The starting design is a 92-residue minibinder that lays its second and fourth helices against the target, a DUF59 domain-containing protein from Actinomycetota. All structures and binding effects described here come from computation, not measurement.

Target sequence: MAENVTLTTKGSGDSESEDQEIIGIVWSTLSQVYDPELGIDLVSLGLIYDVSKDGDTVNIKMTLTTPGCPASENLPDMAQLSVSFALKDRAKVNLDVVWDPPWDVSMMNPDTAMGLGF

Starting binder sequence: GKEEIKKIMKKYSKAFEEAAEEYEKILEENPGDKEAEKGYLILIQGYVLAKLPLSKKVAEFMAKKLLKLAPDKDSPLYNFAGFLLYYAEKYQ

Structure prediction before any mutation:
């Protein structure tokens, strides 16, 4: 019985290009997810602390502006599912909500902060 | 009381519908208008976040409206419609 692995030619160098494309899609997707209280996207707010890829898994670290805020309760799930949908079967998505460092307004994109009067 | 709470909830829903209709009109007349897409997306995402878990019927209805307004597959409206259909299948 033939196995599928025997047909594969290794593509050298393509895995780094694929990883960079996937990471780009993640950042782009997260820039279209909005905090419901401020109406500002997660990237401009500085809520996304890290995006990395390890093997076939994308790891996202994000925080929230206020721990335990009911209005943002579902925001991490929306972010994770939005990225999962955008990536389809190209990678698995793991999203962790982290609290260190605590978020503050200095983490906003400067133009966004200026528009809010910071 | 209870009747006062019902009035507040009904008023909130009406304000959402009126805002949604305003954005929808702009997008119908100006497909791909970036500010209107952003405003509509913020509004729809806020509604979804407040209503989770979302029924399949509601998710499909909202996805259809988004797809009608999206000018192409690169639109953030198209992407969010896809998310809603993906969500609906997961929580059926």
């Amino acid at each position: 019985m033939a196995e599928n692995v025997t047909l594969t030619t290794k593509g050298s160098g393509d895995s780094e290009s694929e990883d960079q494309e996937i990471i780009g899609i993640v950042w782009s997707t997260l820039s279209q997810v909005y905090d419901p209280e401020l109406g500002i996207d997660l990237v401009s707010l500085g809520l996304i602390y890290d995006v990395s890829k390890d093997g076939d898994t994308v790891n996202i670290k994000m925080t929230l502006t206020t721990p335990g805020c009911p209005a943002s309760e579902n925001l991490p799930d929306m972010a994770q599912l939005s990225v999962s949908f955008a990536l389809k079967d190209r990678a698995k998505v793991n999203l962790d909500v982290v609290w260190d460092p605590p978020w503050d307004v200095s983490m906003m994109n400067p133009d966004t902060a200026m528009g809010l009067g910071f | 009381g209870k009747e006062e709470i019902k009035k507040i909830m009904k008023k909130y829903s009406k304000a959402f519908e009126e805002a949604a209709e305003e954005y929808e009109k702009i997008l119908e007349e100006n497909p791909g208008d970036k500010e209107a897409e952003k405003g509509y997306l913020i509004l729809i995402q806020g509604y979804v976040l407040a209503k989770l878990p979302l029924s399949k019927k509601v998710a499909e209805f909202m996805a259809k409206k988004l797809l009608k307004l999206a000018p192409d597959k690169d639109s953030p409206l198209y992407n969010f419609a896809g998310f809603l259909l993906y969500y609906a299948e997961k929580y059926q």

On the binder's second helix, Lys38, Leu41 and Ile42 gather around the target's loop residue Tyr34, with Ile42 also reaching Gly39. Binder Gln45 hydrogen-bonds to the backbone of target Gln32 and Tyr34 and, like binder Val48, touches Met78. Binder Leu49 nestles among target Pro36, Asn74, Leu75 and Met78, and its backbone hydrogen-bonds to Asn74, which binder Leu52 also meets.

From the fourth helix and the loop after it, binder Phe80, Phe83, Tyr86, Lys90 and Tyr91 cover a target helix bearing Met78, Leu81, Ser82, Ser84 and Phe85. Each variant is built on and compared with the template, the best design up to that point.

The N79F variant's engagement with the target likely intensifies. Asn79, on the binder's fourth helix, only grazes target Gln32 and Phe85, whereas Phe79 settles against Thr29, Ser82, Phe85 and Ala86. Binder Phe83 also gains contact with Phe85. A broad, nonpolar ring probably covers this largely hydrophobic patch better than a small amide can. This variant becomes the template.

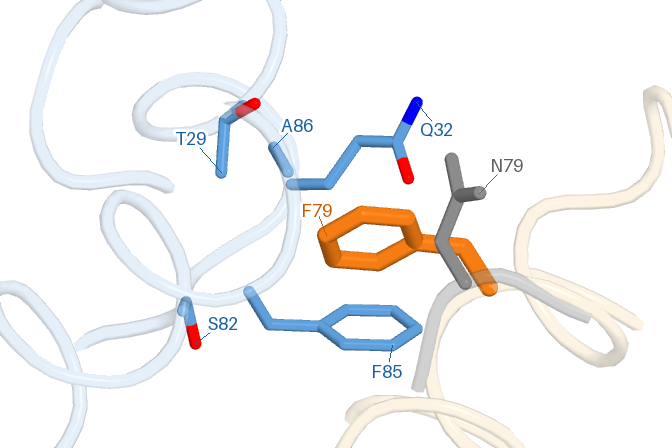
N79F beside target Thr29, Gln32, Ser82, Phe85 and Ala86, with the old side chain in gray, the new one in orange and target residues in blue. In every panel, a dashed line is a polar contact in that particular model; the discussion ignores those that don't recur across predictions.

With I5R on the binder, predicted affinity matches the template's. Position 5 lies in the first helix, where neither isoleucine nor arginine keeps hold of the target. Binder Phe79 loses its contact with target Ser82 at no evident cost, and the template stays as it is.

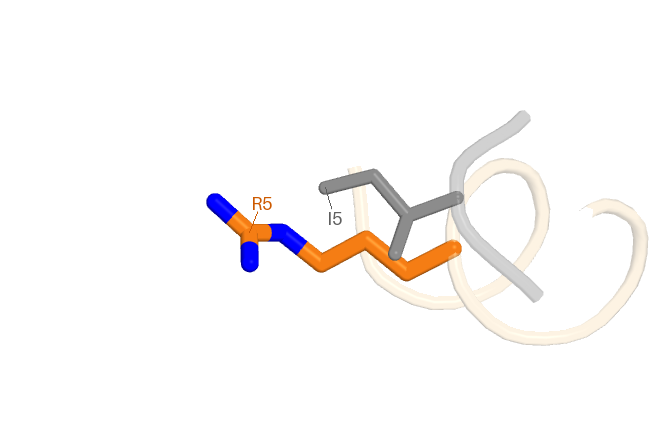
I5R, with no target residue near enough to be drawn.

For F79M, modelled binding worsens. Met79 still reaches target Thr29 and picks up Gln32, but gives up Ser82, Phe85 and Ala86, while binder Phe83 also loses Phe85. New contacts from binder Pro76 to Gln32 and from binder Tyr86 to Leu81 do not compensate. A flexible chain seems a poor stand-in for a flat ring here, so Phe79 is retained.

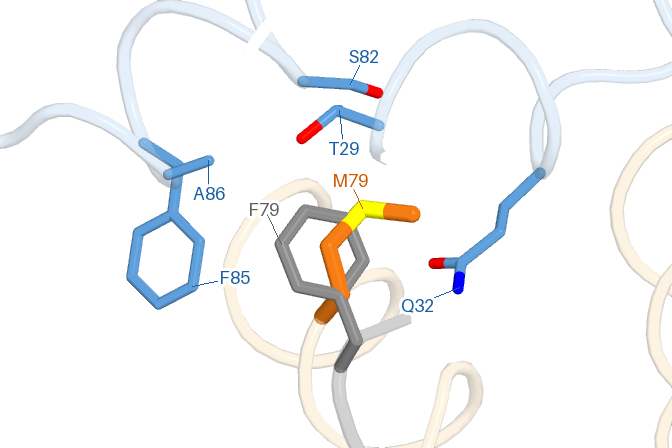
F79M with target Thr29, Gln32, Ser82, Phe85 and Ala86.

Predicted affinity for the target after F79I is sharply reduced. Ile79 merely brushes target Phe85, and binder Phe83 again loses that residue. Isoleucine is hydrophobic but short and branched, and probably cannot span the patch from Thr29 to Ala86. Reach and shape appear to matter as well as hydrophobicity, and the template keeps Phe79.

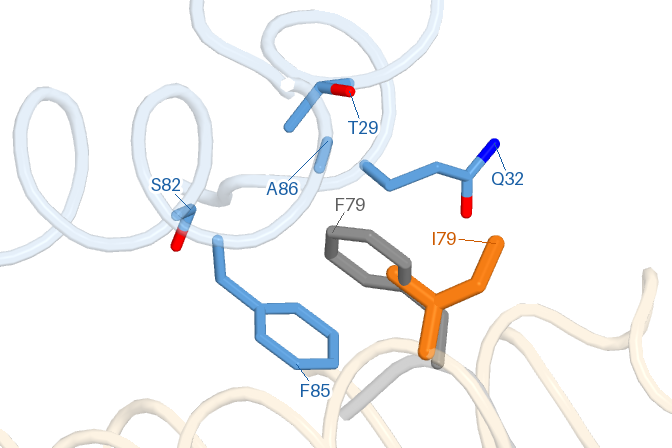
F79I with target Thr29, Gln32, Ser82, Phe85 and Ala86.

The I5E variant's engagement with the target likely remains steady. Glutamate, like isoleucine and arginine at this binder position, forms no lasting contact with the target, which may be why neither charge matters. Ile5 stays.

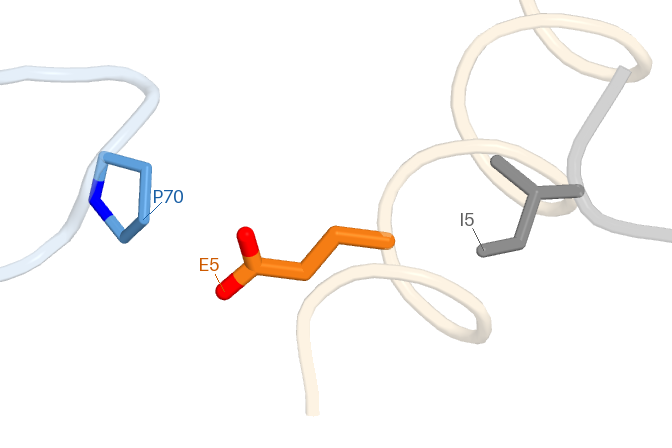
I5E near target Pro70, with the old binder overlaid on the new pose.

F80M leaves computed affinity level with the template's. Phe80, on the binder's fourth helix, leans on target Met78, while Met80 finds no regular partner. The contacts of binder Leu41 with Tyr34 and binder Phe79 with Ser82 also lapse. This ring seems more dispensable than its neighbour, perhaps because binder Val48 and Leu49 also cover Met78. The substitution is not carried forward.

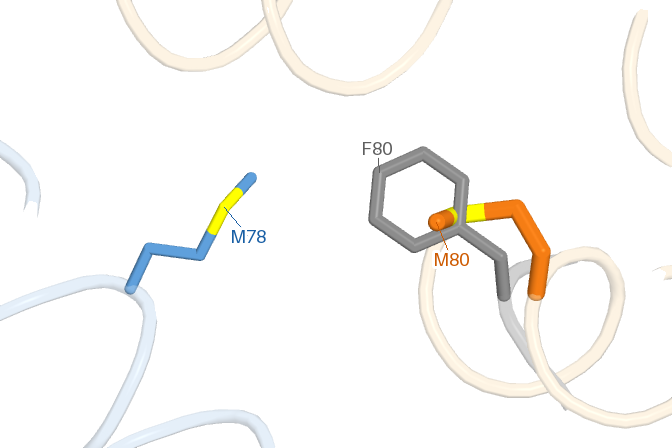
F80M beside target Met78.

Under K38E, predicted binding holds. Lys38, on the binder's second helix, lies against target Tyr34. Glu38 keeps that contact and adds a hydrogen bond to it, while binder Phe79 loses Ser82. A hydrogen bond at the edge of an interface often yields little because it replaces bonds to water, which may be the case here. Lys38 remains.

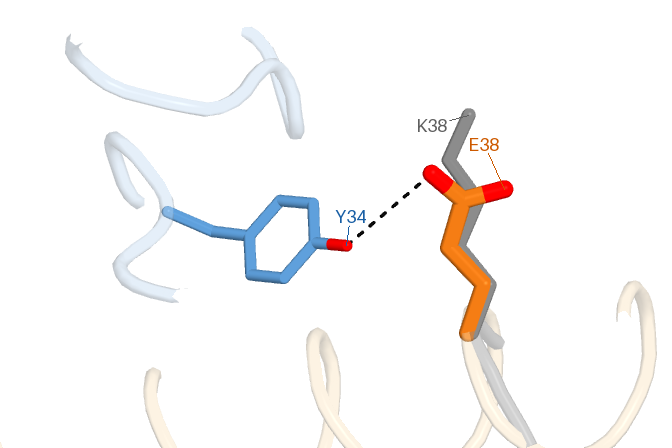
K38E beside target Tyr34.

Expected affinity after G82I is greatly reduced. Gly82, on the binder's fourth helix, has only glancing contact with target Phe85. Ile82 presses against that ring, and binder Tyr86 loses target Ser84. A plausible reading is that glycine leaves room for Phe85 and a branched side chain crowds it, so the added contact does harm. The template keeps glycine.

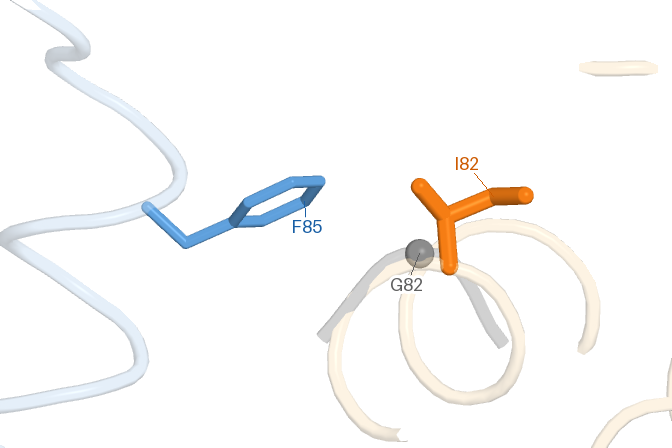
G82I beside target Phe85.

The L52T variant's hold on the target is likely unchanged. In the loop after the binder's second helix, threonine meets target Asn74 just as leucine does, suggesting that a smaller, polar side chain can serve. Binder Tyr86 gains Leu81, while binder Leu41, Phe79 and Phe80 lose Tyr34, Ser82 and Met78, respectively. With no net benefit, Leu52 stays.

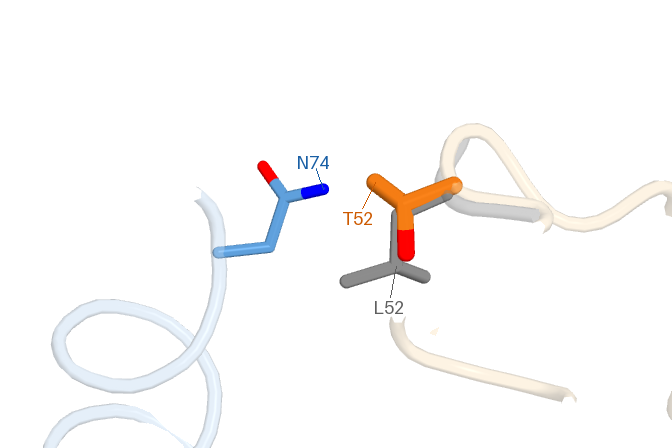
L52T beside target Asn74.

With G82Y on the binder, predicted affinity falls below the template's. Tyr82 rests against target Phe85, which glycine only skims, and binder Phe79 loses target Ser82. Crowding is again a reasonable inference, although size alone cannot explain why tyrosine costs less than isoleucine. Its ring may be able to swing aside, whereas isoleucine branches right beside the backbone. Gly82 is retained.

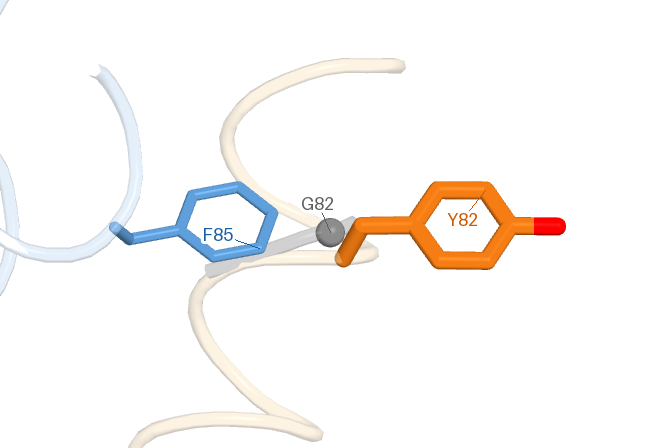
G82Y beside target Phe85.

For F83V, modelled binding improves. Phe83, on the binder's fourth helix, touches target Met78, Leu81, Ser82 and Phe85, and valine keeps all but Met78. Binder Tyr86 gains Leu81, while binder Gln45 loses Met78 and Phe79 loses Ser82. These contacts alone do not explain the gain, though a compact side chain may let the helices seat more comfortably together. N79F/F83V becomes the template.

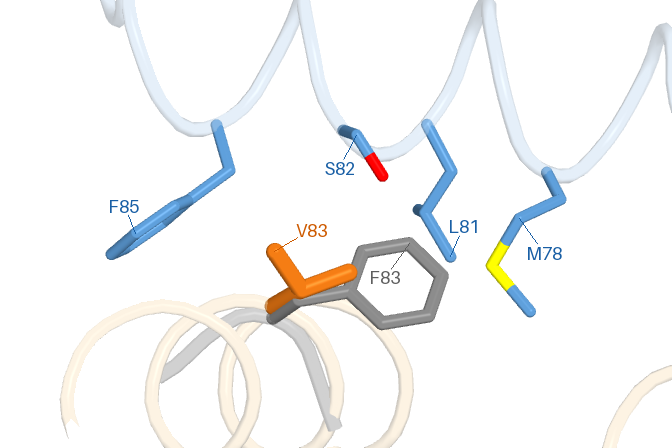
F83V with target Met78, Leu81, Ser82 and Phe85.

Computed affinity after G1S is unchanged. This is the binder's amino terminus, where neither glycine nor serine engages the target, so the added hydroxyl has no evident partner. Gly1 stays.

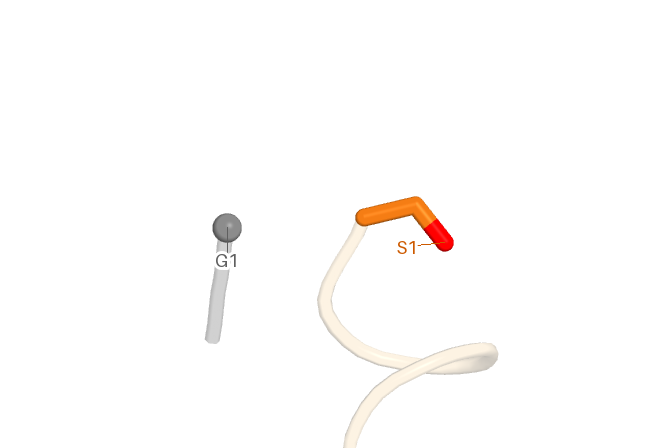
G1S, with the old binder overlaid on the new pose and no target residue within drawing range.

The E29K variant likely engages the target about as well as the template does. The substitution reverses a charge on the binder's first helix, but neither side chain makes a persistent target contact. Glu29 is kept.

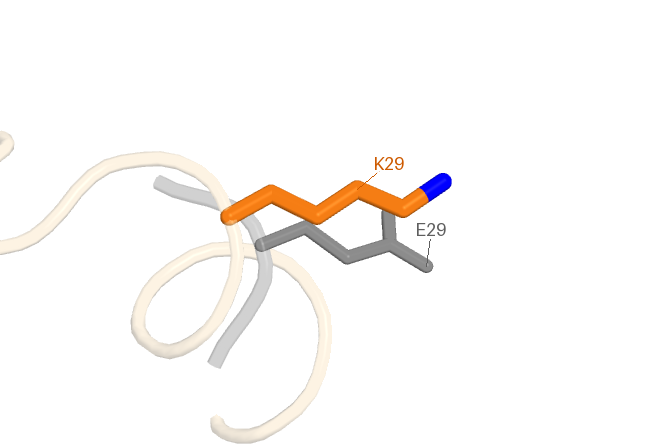
E29K, with no target residue close enough to show.

A50M gives a predicted affinity on a par with the template's. Ala50, on the binder's second helix, does not hold any target residue, while the longer methionine reaches target Ala71. That small peripheral contact apparently adds too little to matter, and Ala50 remains.

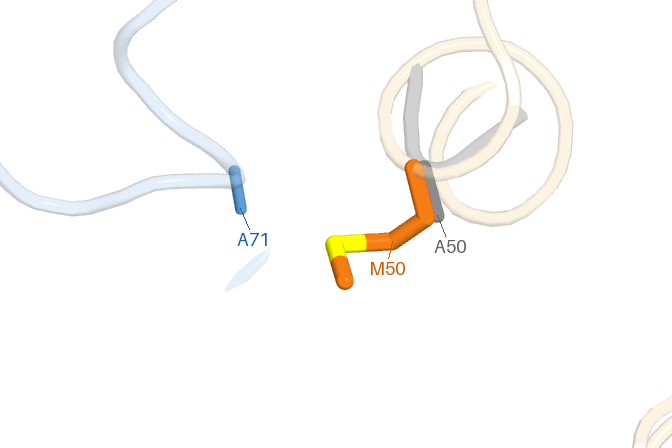
A50M beside target Ala71.

With Y47F, expected binding holds. Although position 47 is on the binder's second helix, neither ring has a stable contact with the target, so removing the hydroxyl takes nothing evident from the interface. The template keeps Tyr47.

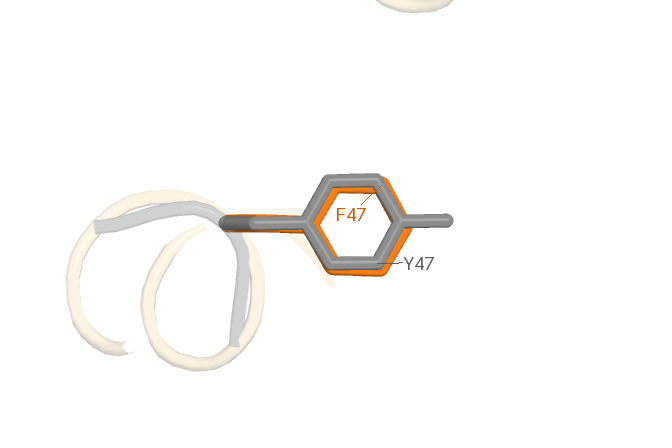
Y47F, with no target residue near enough to appear.

Modelled affinity after E18K is about the same. Both glutamate and lysine stay clear of the interface at this site on the binder's first helix, which probably explains why the charge reversal goes unfelt. Glu18 stays.

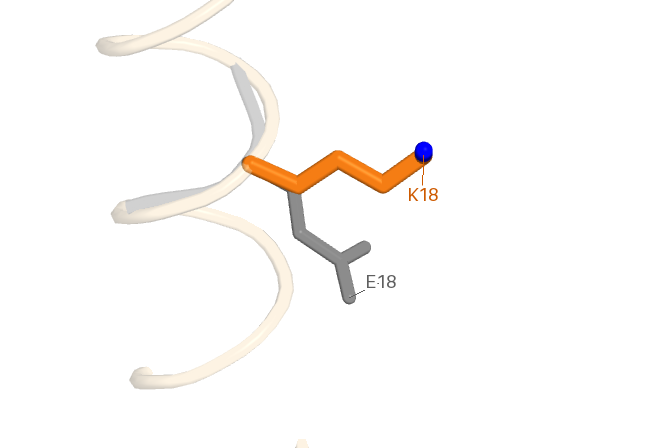
E18K, with no target residue within drawing range.

The K11E variant's engagement with the target likely stays level. This reverses a first-helix charge in the opposite direction, and again neither binder side chain has a lasting partner on the target. Lys11 is retained.

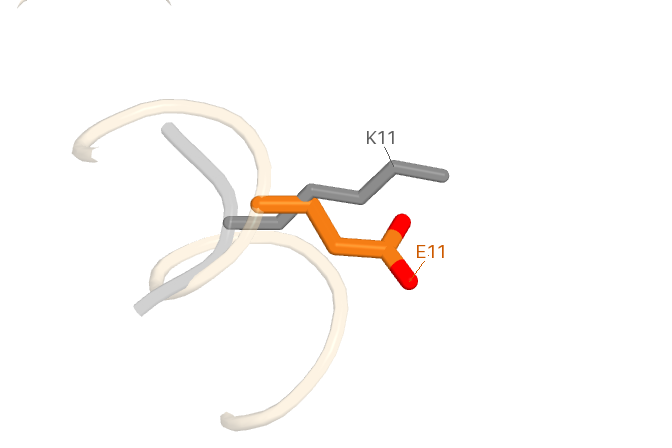
K11E, with no target residue close enough to be drawn.

The best design overall is N79F/F83V, which is predicted to bind far better than the starting design and has a confidently modelled interface. Its second helix still grips the target's Tyr34 loop and Asn74. On its fourth helix, Phe79 covers target Thr29, Phe85 and Ala86, and Val83 meets Leu81, Ser82 and Phe85. Binder Tyr86 and Tyr87 now touch Leu81 in place of Lys90 and Tyr91.

Final binder sequence: GKEEIKKIMKKYSKAFEEAAEEYEKILEENPGDKEAEKGYLILIQGYVLAKLPLSKKVAEFMAKKLLKLAPDKDSPLYFFAGVLLYYAEKYQ

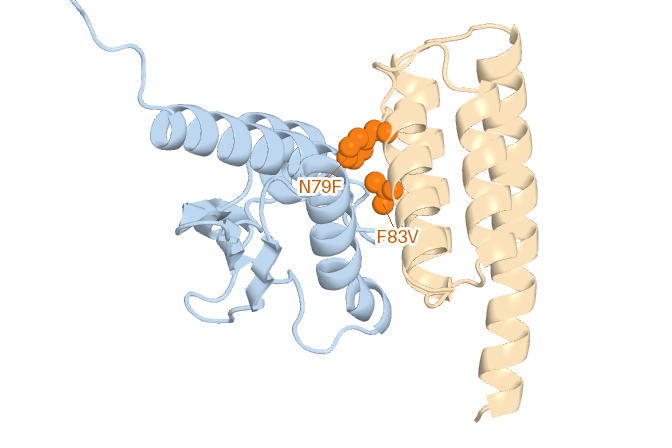
The final complex, with the target in pale blue, the binder in pale orange and the substituted side chains, Phe79 and Val83, as orange spheres.

For this target, the predictions favor a shaped, nonpolar surface around its Phe85. Binder position 79 does best with a broad aromatic ring, phenylalanine, and position 82 with glycine. With Phe79 present, compact valine is preferred to phenylalanine at position 83. The rest of the modelled interface rests on binder Leu41 and Ile42 at target Tyr34, Gln45 bonding to the target backbone, Val48 and Leu49 at Met78, and Tyr86 and Tyr87 at Leu81. None of these was varied, so their hydrophobic, hydrogen-bonding and aromatic side chains are sensible to keep but not shown to be optimal.

The predictions argue against asparagine, methionine and especially isoleucine at binder position 79, and against bulk at position 82. Positions 38, 52 and 80 tolerate the alternatives tried, while an extra peripheral contact or a change of charge on the first helix brings no predicted gain.